# Recognition of peptide deformylase by a designed minibinder

The surface that the binder covered on peptide deformylase from Bdellovibrionota ran from a pocket lined by glycine-containing loops and a histidine-bearing helix, across a largely nonpolar patch with charged residues at its edge, to the enzyme's C-terminal stretch. Peptide deformylases remove the formyl group from the N-terminus of newly made proteins.

Target sequence: MKYKTLLVLITLLFSFTSYADNLEIIQIGHPTLRAQAEEVHFADIQSPAFQKLVDDMISTMGSAGGVGLAAPQVNKSLRIFVMKSWPGVQLTVVINPKVEYLEEFGKKDSVEGCLSIPGKNLKLKRFKKIHISYFDRKGEYISKELDGFGAIIAQHEYDHLNGILIVDLVEQMFSQINFSGYANAPLM

Starting binder, 64 residues: MKFFTEEEVEFLNEVFGSDDDDGRDEYQEFLVYLKENYPEEYEEEDEKNKRLLFKRFMMEFRIG

This is the structural model for those sequences.
């Protein structure tokens, strides 16, 4: 009895501290999506509450099937975004980013969905390359150029921090479709 | 096609066009993803079908 009670408490503590919560993703029309997000104070990065928010955002992104998520989308007006690791992309947690658009490399078409704008794919222009500097979740400074999917995702999430949505940039809009015959399709 | 109806192919071509412009970085990144997660499709499908899978991937690629 005594050891079983202790084991349950330890398990509950690990479950409570080890698992992230899924947060509600707010939808277009919510005023937080249009605000300028606030910078994170550097000392707050080390706090358990901040690290839990990061874990919750990562869990929320994964459960929603997204490849990126900005804190405004979970109703936190903070300059943070997260993104999945991807071949050639090593940004996972991005705090207080600064973006420089490398215009000499031009723009390209991008077809993007947004977790806060369900049911639509929007065709818009993105810069091919950017320079980004930021702090990771350990508080370490990172500065790098991005291209490929990493550049597209970072520009999308950075726009959320400035109250910009893909509807502001759209050139063409398409309804999402369900591709037939591949319920277990190899993609997404 | 194995993965797509004729209607789905027409839709993907409407969204993306036949212009495979300078999306090469994304396509190469997609091929790495395809090989890692769907190795049978990576090995078996020809370039045309891989390009259609890439276009579908772009449609299903949800950013935050």
């Amino acid at each position: 009895m005594k050891y079983k009670t202790l084991l349950v408490l330890i398990t509950l503590l690990f479950s409570f501290t080890s698992y992230a919560d899924n947060l509600e993703i707010i939808q277009i029309g919510h005023p937080t999506l249009r605000a300028q997000a606030e910078e994170v104070h550097f000392a707050d990065i080390q706090s358990p509450a901040f690290q839990k928010l990061v874990d919750d955002m990562i869990s929320t992104m994964g459960s929603a099937g997204g490849v990126g998520l900005a804190a405004p989308q979970v109703n936190k007006s903070l300059r943070i975004f997260v993104m999945k690791s991807w071949p050639g992309v090593q940004l996972t947690v991005v705090i207080n980013p600064k973006v420089e658009y490398l215009e000499e490399f031009g723009k390209k078409d991008s077809v993007e969905g947004c977790l806060s704008i369900p049911g639509k794919n929007l065709k818009l222009k993105r810069f091919k390359k950017i320079h980004i500097s930021y702090f990771d979740r350990k508080g370490e400074y990172i500065s790098k150029e991005l291209d490929g999917f990493g550049a597209i995702i970072a520009q999308h999430e950075y726009d959320h921090l400035n109250g910009i949505l893909i509807v502001d940039l759209v050139e063409q809009m398409f309804s999402q479709i369900n591709f037939s015959g591949y319920a277990n399709a190899p993609l997404m | 096609m194995k993965f797509f109806t004729e209607e789905e192919v027409e839709f993907l071509n409407e969204v993306f066009g036949s212009d495979d412009d300078d999306g090469r970085d994304e396509y190469q990144e997609f091929l790495v993803y395809l090989k890692e997660n769907y190795p049978e499709e990576y090995e078996e499908e020809d370039e045309k079908n891989k390009r259609l899978l890439f276009k579908r991937f772009m449609m299903e690629f949800r950013i935050g």

Every structure and effect reported here came from computational prediction, not measurement. All mutations were in the binder, and target residues are identified as such. Each mutant was made from, and compared with, the baseline: the best design up to that point, beginning with the starting binder.

## 1. Phe57 to Tyr and Phe61 to Met

With Phe57 to Tyr and Phe61 to Met, the mutant was predicted to roughly match the baseline as a binder. In helix 4, Tyr57 lay against target Trp86, Phe149, Leu187 and Met188, just as phenylalanine had. In the binder's C-terminal tail, Met61 kept target Val67 and Phe149 but exchanged target Ile153 for Met188. Elsewhere, binder Tyr38 lost a hydrogen bond. Both replacements preserved a largely nonpolar surface, which may explain their tolerance. Neither was carried forward.

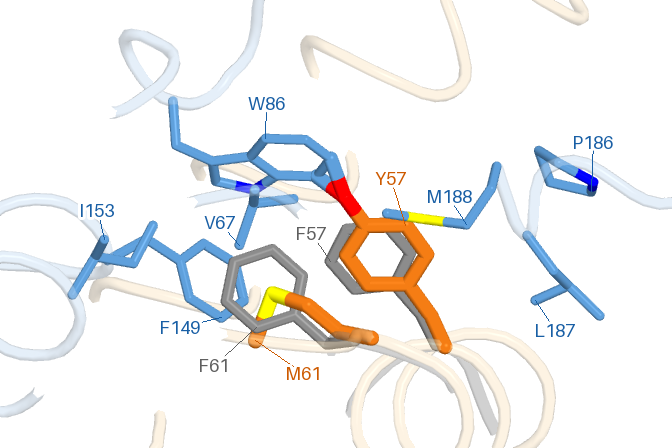
Phe57 to Tyr and Phe61 to Met, with old side chains in gray, new ones in orange, and target residues, including Val67, Trp86, Phe149 and Met188, in blue. Dashes in these pictures mark polar contacts in a single prediction; only those that persist from model to model count as bonds in the text.

## 2. Glu8 to Asp and Tyr38 to Ala

The mutant combining Glu8 to Asp with Tyr38 to Ala about tied with the baseline on predicted affinity. In helix 1, the shorter Asp8 still touched target Phe179 but no longer hydrogen-bonded to the side chain and backbone of target Ser180. In a loop, Ala38 gave up the tyrosine's packing against target Pro186 and Leu187 and its hydrogen bond to that proline's backbone. These interactions thus appeared dispensable here. The baseline was unchanged.

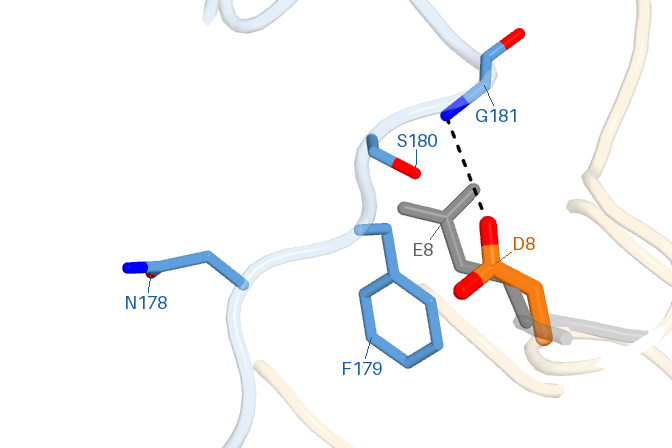
Glu8 to Asp, beside target Asn178, Phe179, Ser180 and Gly181.

## 3. Tyr38 to Arg and Glu41 to Ile

Tyr38 to Arg and Glu41 to Ile made the binder superior to the baseline in predicted binding. Arg38 only grazed target Ala185, Pro186 and Leu187, where tyrosine had made steady contact. Position 41, in helix 3, remained peripheral: glutamate had brushed target Pro186, and isoleucine brushed target Tyr182 and Leu187. The contacts did not explain the gain, and neither mutation could be credited alone. Both entered the new baseline.

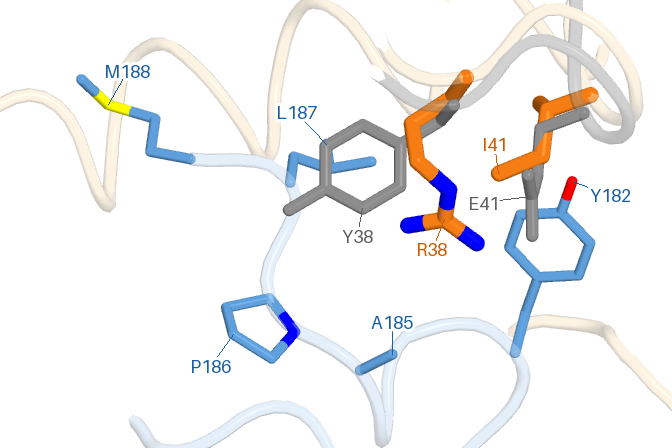
Tyr38 to Arg and Glu41 to Ile, near target Tyr182, Ala185, Pro186 and Leu187.

## 4. Glu60 to Val

With Glu60 to Val, the binder was predicted to hold the target less firmly. Glu60, at the end of helix 4, had made only glancing contact with target Phe179, Leu187 and Met188. Valine made no steady contact, and binder Glu14 parted from target Phe174. Since little direct contact was at stake, the cost may have been conformational: glutamate suits a helix better than β-branched valine and might have helped position the tail. The mutation was discarded.

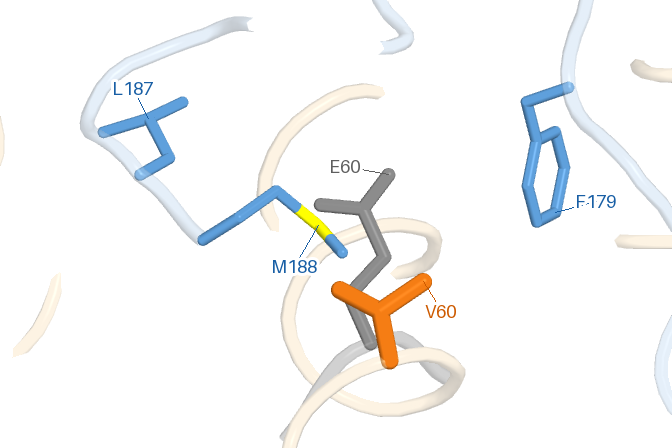
Glu60 to Val, with target Phe179, Leu187 and Met188.

## 5. Leu53 to Phe

Leu53 to Phe was essentially neutral for computed binding. This helix 4 leucine had rested against target Tyr182 and Leu187, and phenylalanine retained only the latter. Binder Arg38 gained contact with target Asn184, while binder Phe61 lost target Met188. Either hydrophobic side chain seemed adequate, with no reward for extra bulk. Leucine stayed.

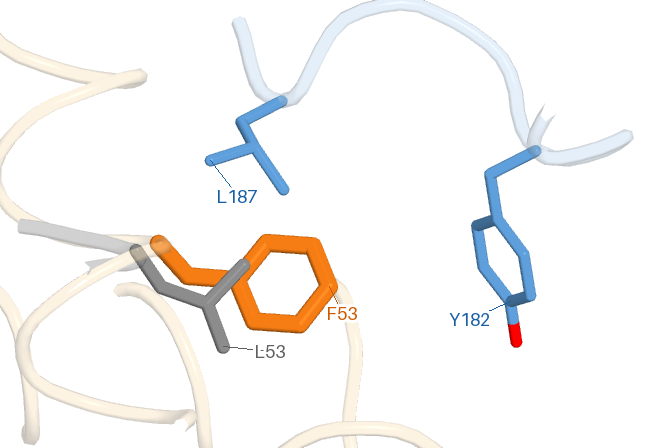
Leu53 to Phe, beside target Tyr182 and Leu187.

## 6. Phe57 to Tyr and Glu60 to Ala

With Phe57 to Tyr and Glu60 to Ala, predicted recognition of the target deteriorated sharply. Tyr57 kept target Trp86 and Leu187 but lost target Phe149 and Met188, and Ala60 had no steady partner. The binder's N-terminus gained contacts with target Ala183 and Pro186, but binder Phe4 and Met59 both left target Phe179.

Tyr57 had been tolerated in mutant 1, in a different background, whereas both mutants lacking Glu60 had suffered. That cast suspicion on the loss of glutamate without isolating it here. Because alanine favors helices, helix propensity alone could not explain both results. Neither mutation was kept.

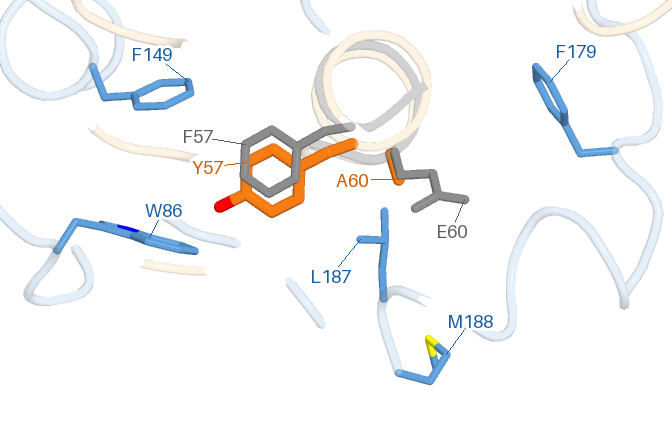
Phe57 to Tyr and Glu60 to Ala, among target Trp86, Phe149, Phe179, Leu187 and Met188.

## 7. Glu26 to Val

Glu26 to Val left the baseline as by far the better predicted binder. From helix 2, Glu26 had lain along target Lys108, Gly148, Phe149 and Ile152, forming a salt bridge with the lysine. Valine, short and uncharged, reached only target Gly148 and Phe149. The site probably favored glutamate for both its length and its charge, and new contacts elsewhere did not compensate. Glu26 was retained.

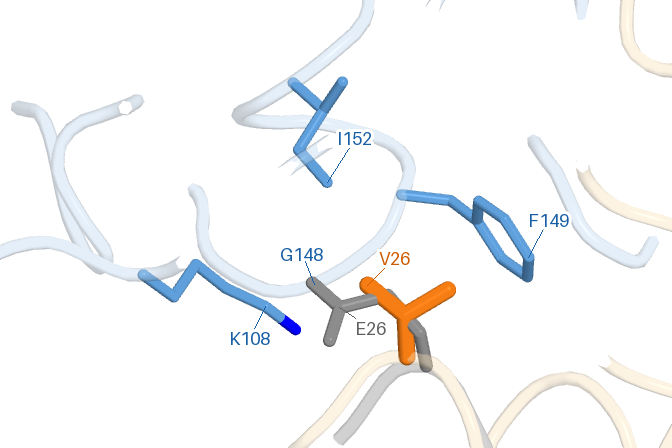
Glu26 to Val, with target Lys108, Gly148, Phe149 and Ile152.

## 8. Glu8 to Gln and Leu53 to Lys

The mutant carrying Glu8 to Gln and Leu53 to Lys lost heavily to the baseline on predicted affinity. Gln8 stayed against target Phe179 but traded the hydrogen bonds with target Ser180 for one to the backbone of target Asn178. Lys53 lost the leucine's contacts with target Tyr182 and Leu187, and binder Met59 and Phe61 also shed some packing.

Mutant 2 had tolerated losing the same hydrogen bonds, so a charge at the nonpolar site of position 53 was the likelier cause, although it was not tested alone. The baseline stood.

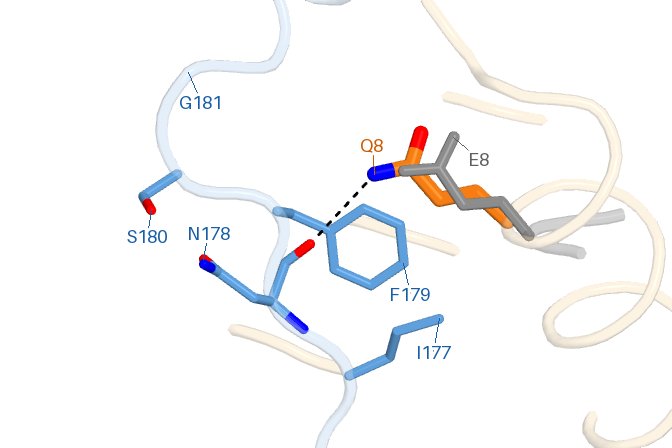
Glu8 to Gln, beside target Asn178, Phe179 and Ser180.

## 9. Arg62 to Trp

Arg62 to Trp made the binder inferior to the baseline in modelled binding. This tail position kept its backbone hydrogen bond to target Val67, and the indole added contacts with target Gly113, Cys114, Leu115, Pro118 and Gln176. Binder Met59, however, lost target Phe179, and binder Asp22 came near the like-charged target Asp109. The bulky ring may have gained local packing at the expense of the wider fit. It was not adopted.

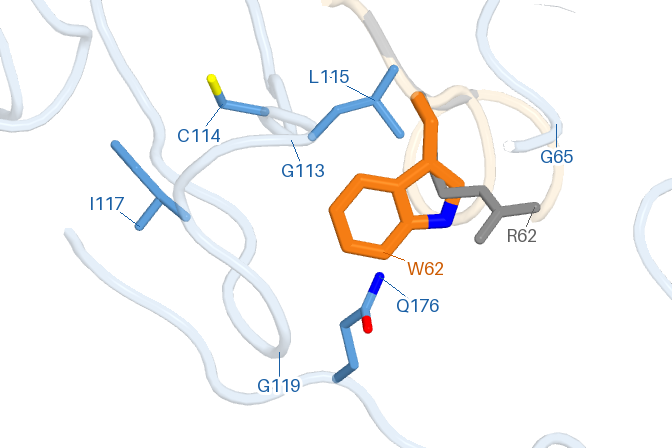
Arg62 to Trp, near target Gly113, Cys114, Leu115 and Gln176.

## 10. Asp25 to Ser

With Asp25 to Ser, the binder was predicted to hold the target about as firmly as before. Asp25, in helix 2, had sat close to another negative charge, target Asp147. Serine removed that pairing and hydrogen-bonded to the backbone of target Gly148. Water can screen repulsion and compete for hydrogen bonds, which might explain why this seemingly favorable exchange had so little effect. The baseline was unchanged.

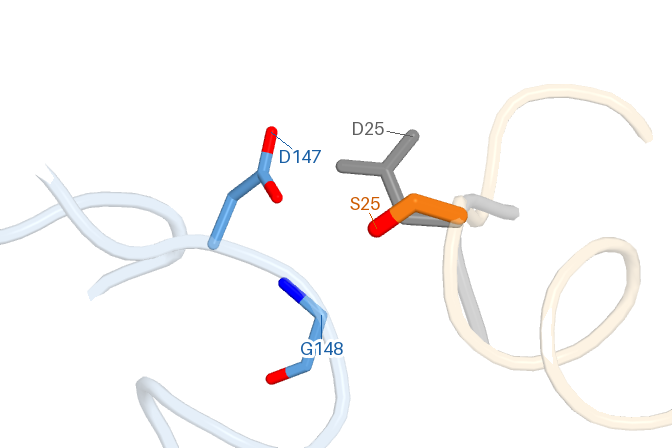
Asp25 to Ser, beside target Asp147 and Gly148.

## 11. Glu14 to Arg and Arg38 to Lys

Together, Glu14 to Arg and Arg38 to Lys were about neutral for predicted binding. In helix 1, Glu14 had leaned on target Phe174, which arginine scarcely reached. Lys38 kept only a faint contact with target Leu187, one of those the arginine had grazed. Both positions seemed peripheral enough to accept change, including a charge reversal at 14. Neither mutation was carried forward.

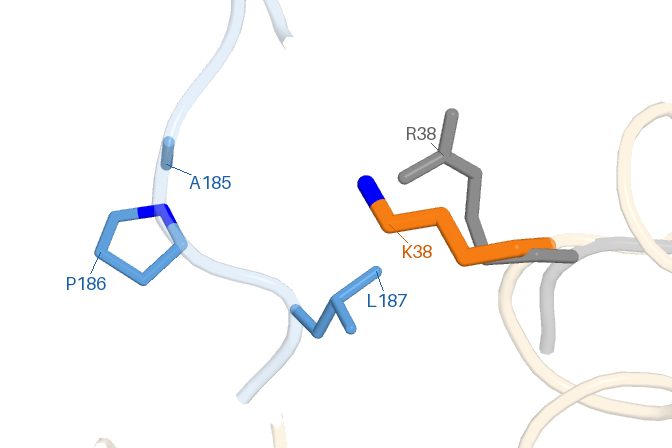
Arg38 to Lys, near target Ala185, Pro186 and Leu187.

## 12. Glu45 to Met and Met59 to His

After Glu45 to Met and Met59 to His, computed recognition of the target deteriorated. Loop position 45 went from no steady contact to a light touch on target Ala183. In helix 4, His59 kept the methionine's contacts with target Asn121 and Phe179, reached target Gln176 and Ile177, and added hydrogen bonds to that asparagine and the isoleucine's backbone.

Meanwhile, binder Phe4 lost target Phe179, and binder Phe11 and Glu14 lost target Phe174. A polar ring may have unsettled this aromatic cluster, though the two mutations were not separated. Both were dropped.

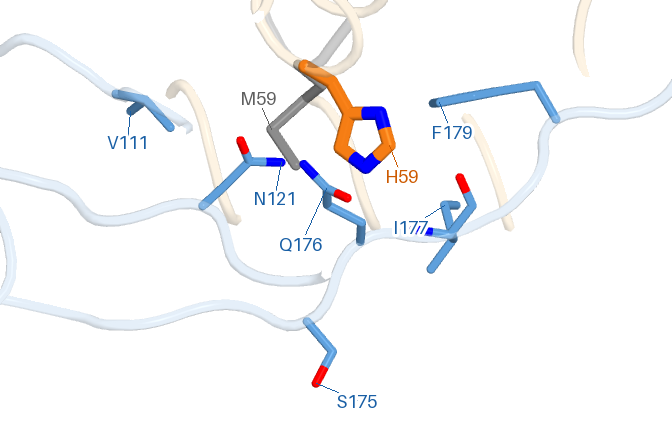
Met59 to His, among target Asn121, Gln176, Ile177 and Phe179.

## 13. Gly64 to Asn

Gly64 to Asn left the baseline the much stronger binder by prediction. The terminal glycine had sat in the pocket, its backbone hydrogen-bonding to target Gly68, Gln73, His156, Glu157 and His160. Asparagine pressed against target Gly68 and Leu115 and kept only the bond to target His160. Neighboring binder Ile63 also lost its backbone bonds to target Gly113 and Leu115. A side chain here apparently kept the main chain from seating, and glycine was retained.

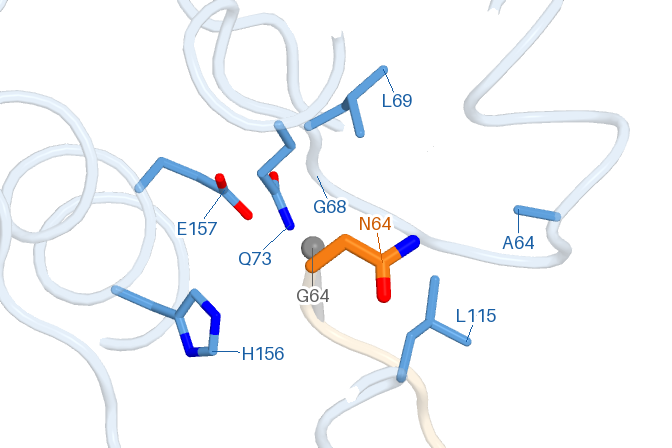
Gly64 to Asn, with target Gly68, Gln73, Leu115, His156 and Glu157.

## 14. Met59 to Phe and Phe61 to Val

The mutant with Met59 to Phe and Phe61 to Val beat the baseline on predicted affinity. Phe59 preserved the contacts with target Asn121 and Phe179 and extended to target Val111, Phe174 and Gln176. The smaller Val61 kept target Val67, Phe149 and Met188 but released target Trp86 and Ile153, and binder Glu29 gained a hydrogen bond to that tryptophan.

A nonpolar ring plausibly suited the aromatic surroundings of position 59 better than histidine had, but the gain belonged to the pair. Both mutations joined the baseline.

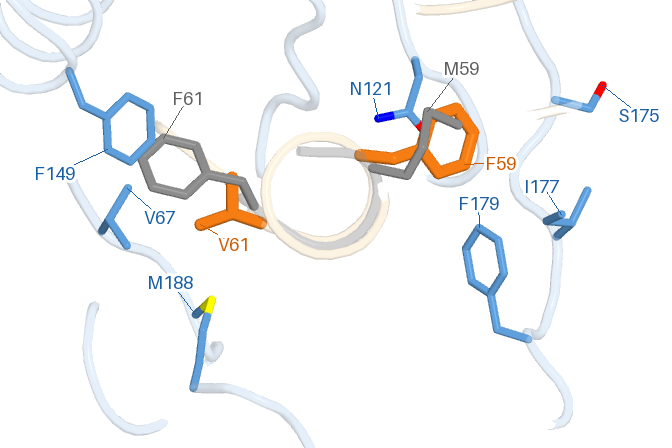
Met59 to Phe and Phe61 to Val, among target Val67, Asn121, Phe149, Phe179 and Met188.

## 15. Asp25 to Leu

Asp25 to Leu made the binder superior to the baseline in computed binding. In this background Asp25 had no steady target contact, whereas leucine settled against target Asp147 and Gly148. Binder Asp22 gained contact with target Lys108, and binder Ile63 recovered a backbone hydrogen bond to target Leu115 that mutant 14 had lost. Serine had removed the same charge without benefit in an earlier baseline, so leucine's packing or its preference for helices probably contributed. The mutation was kept.

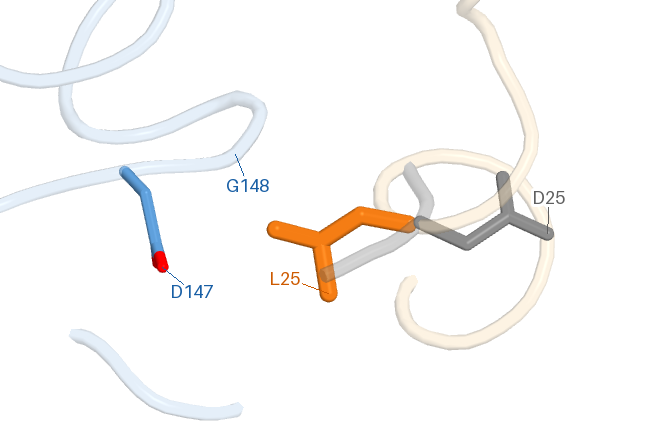
Asp25 to Leu, beside target Asp147 and Gly148.

## The resulting design and the target's preferences

Mutant 15 was the best design overall and was predicted to bind far better than the starting binder. It carried Asp25 to Leu, Tyr38 to Arg, Glu41 to Ile, Met59 to Phe and Phe61 to Val.

Final sequence: MKFFTEEEVEFLNEVFGSDDDDGRLEYQEFLVYLKENRPEIYEEEDEKNKRLLFKRFMFEVRIG

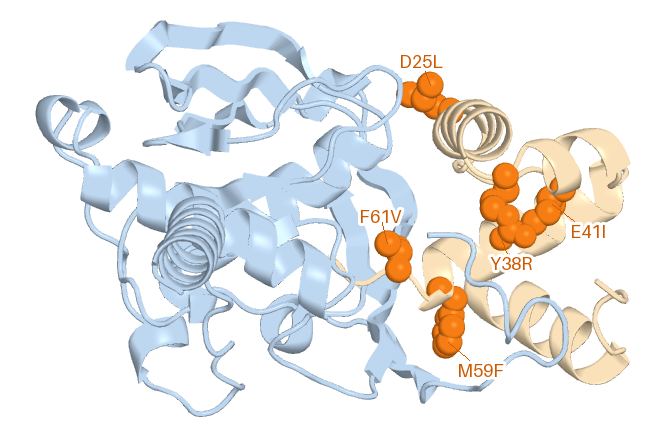
The final complex, with the target in pale blue, the binder in pale orange, and side chains that differ from the start as orange spheres.

The predictions favored a binder whose tail engaged the pocket through backbone hydrogen bonds from positions 62 to 64 and ended in glycine. On helix 2, they favored glutamate at 26, paired with target Lys108, and leucine at 25. On and just beyond helix 4, they favored nonpolar side chains: leucine or phenylalanine at 53 against target Leu187, an aromatic ring at 57 against target Trp86 and Phe149, and phenylalanine at 59 combined with valine at 61. Glutamate was preferred at 60 despite its modest contacts.

Binder Phe4, Phe11, Leu12, Val15 and Phe16 together covered target Val111, Phe174, Ile177 and Phe179, but were never varied. Binder positions 8, 14 and 38 accepted some substitutions, and Arg38 with Ile41 was favored for reasons the contacts did not reveal.

The predictions argued against valine at 26 or 60, tryptophan at 62 and asparagine at 64. Less certainly, since each came with a second mutation, they argued against lysine at 53, histidine at 59 and alanine at 60. Added contacts were no guarantee of stronger predicted binding, particularly when existing packing on target Phe174 or Phe179 was lost.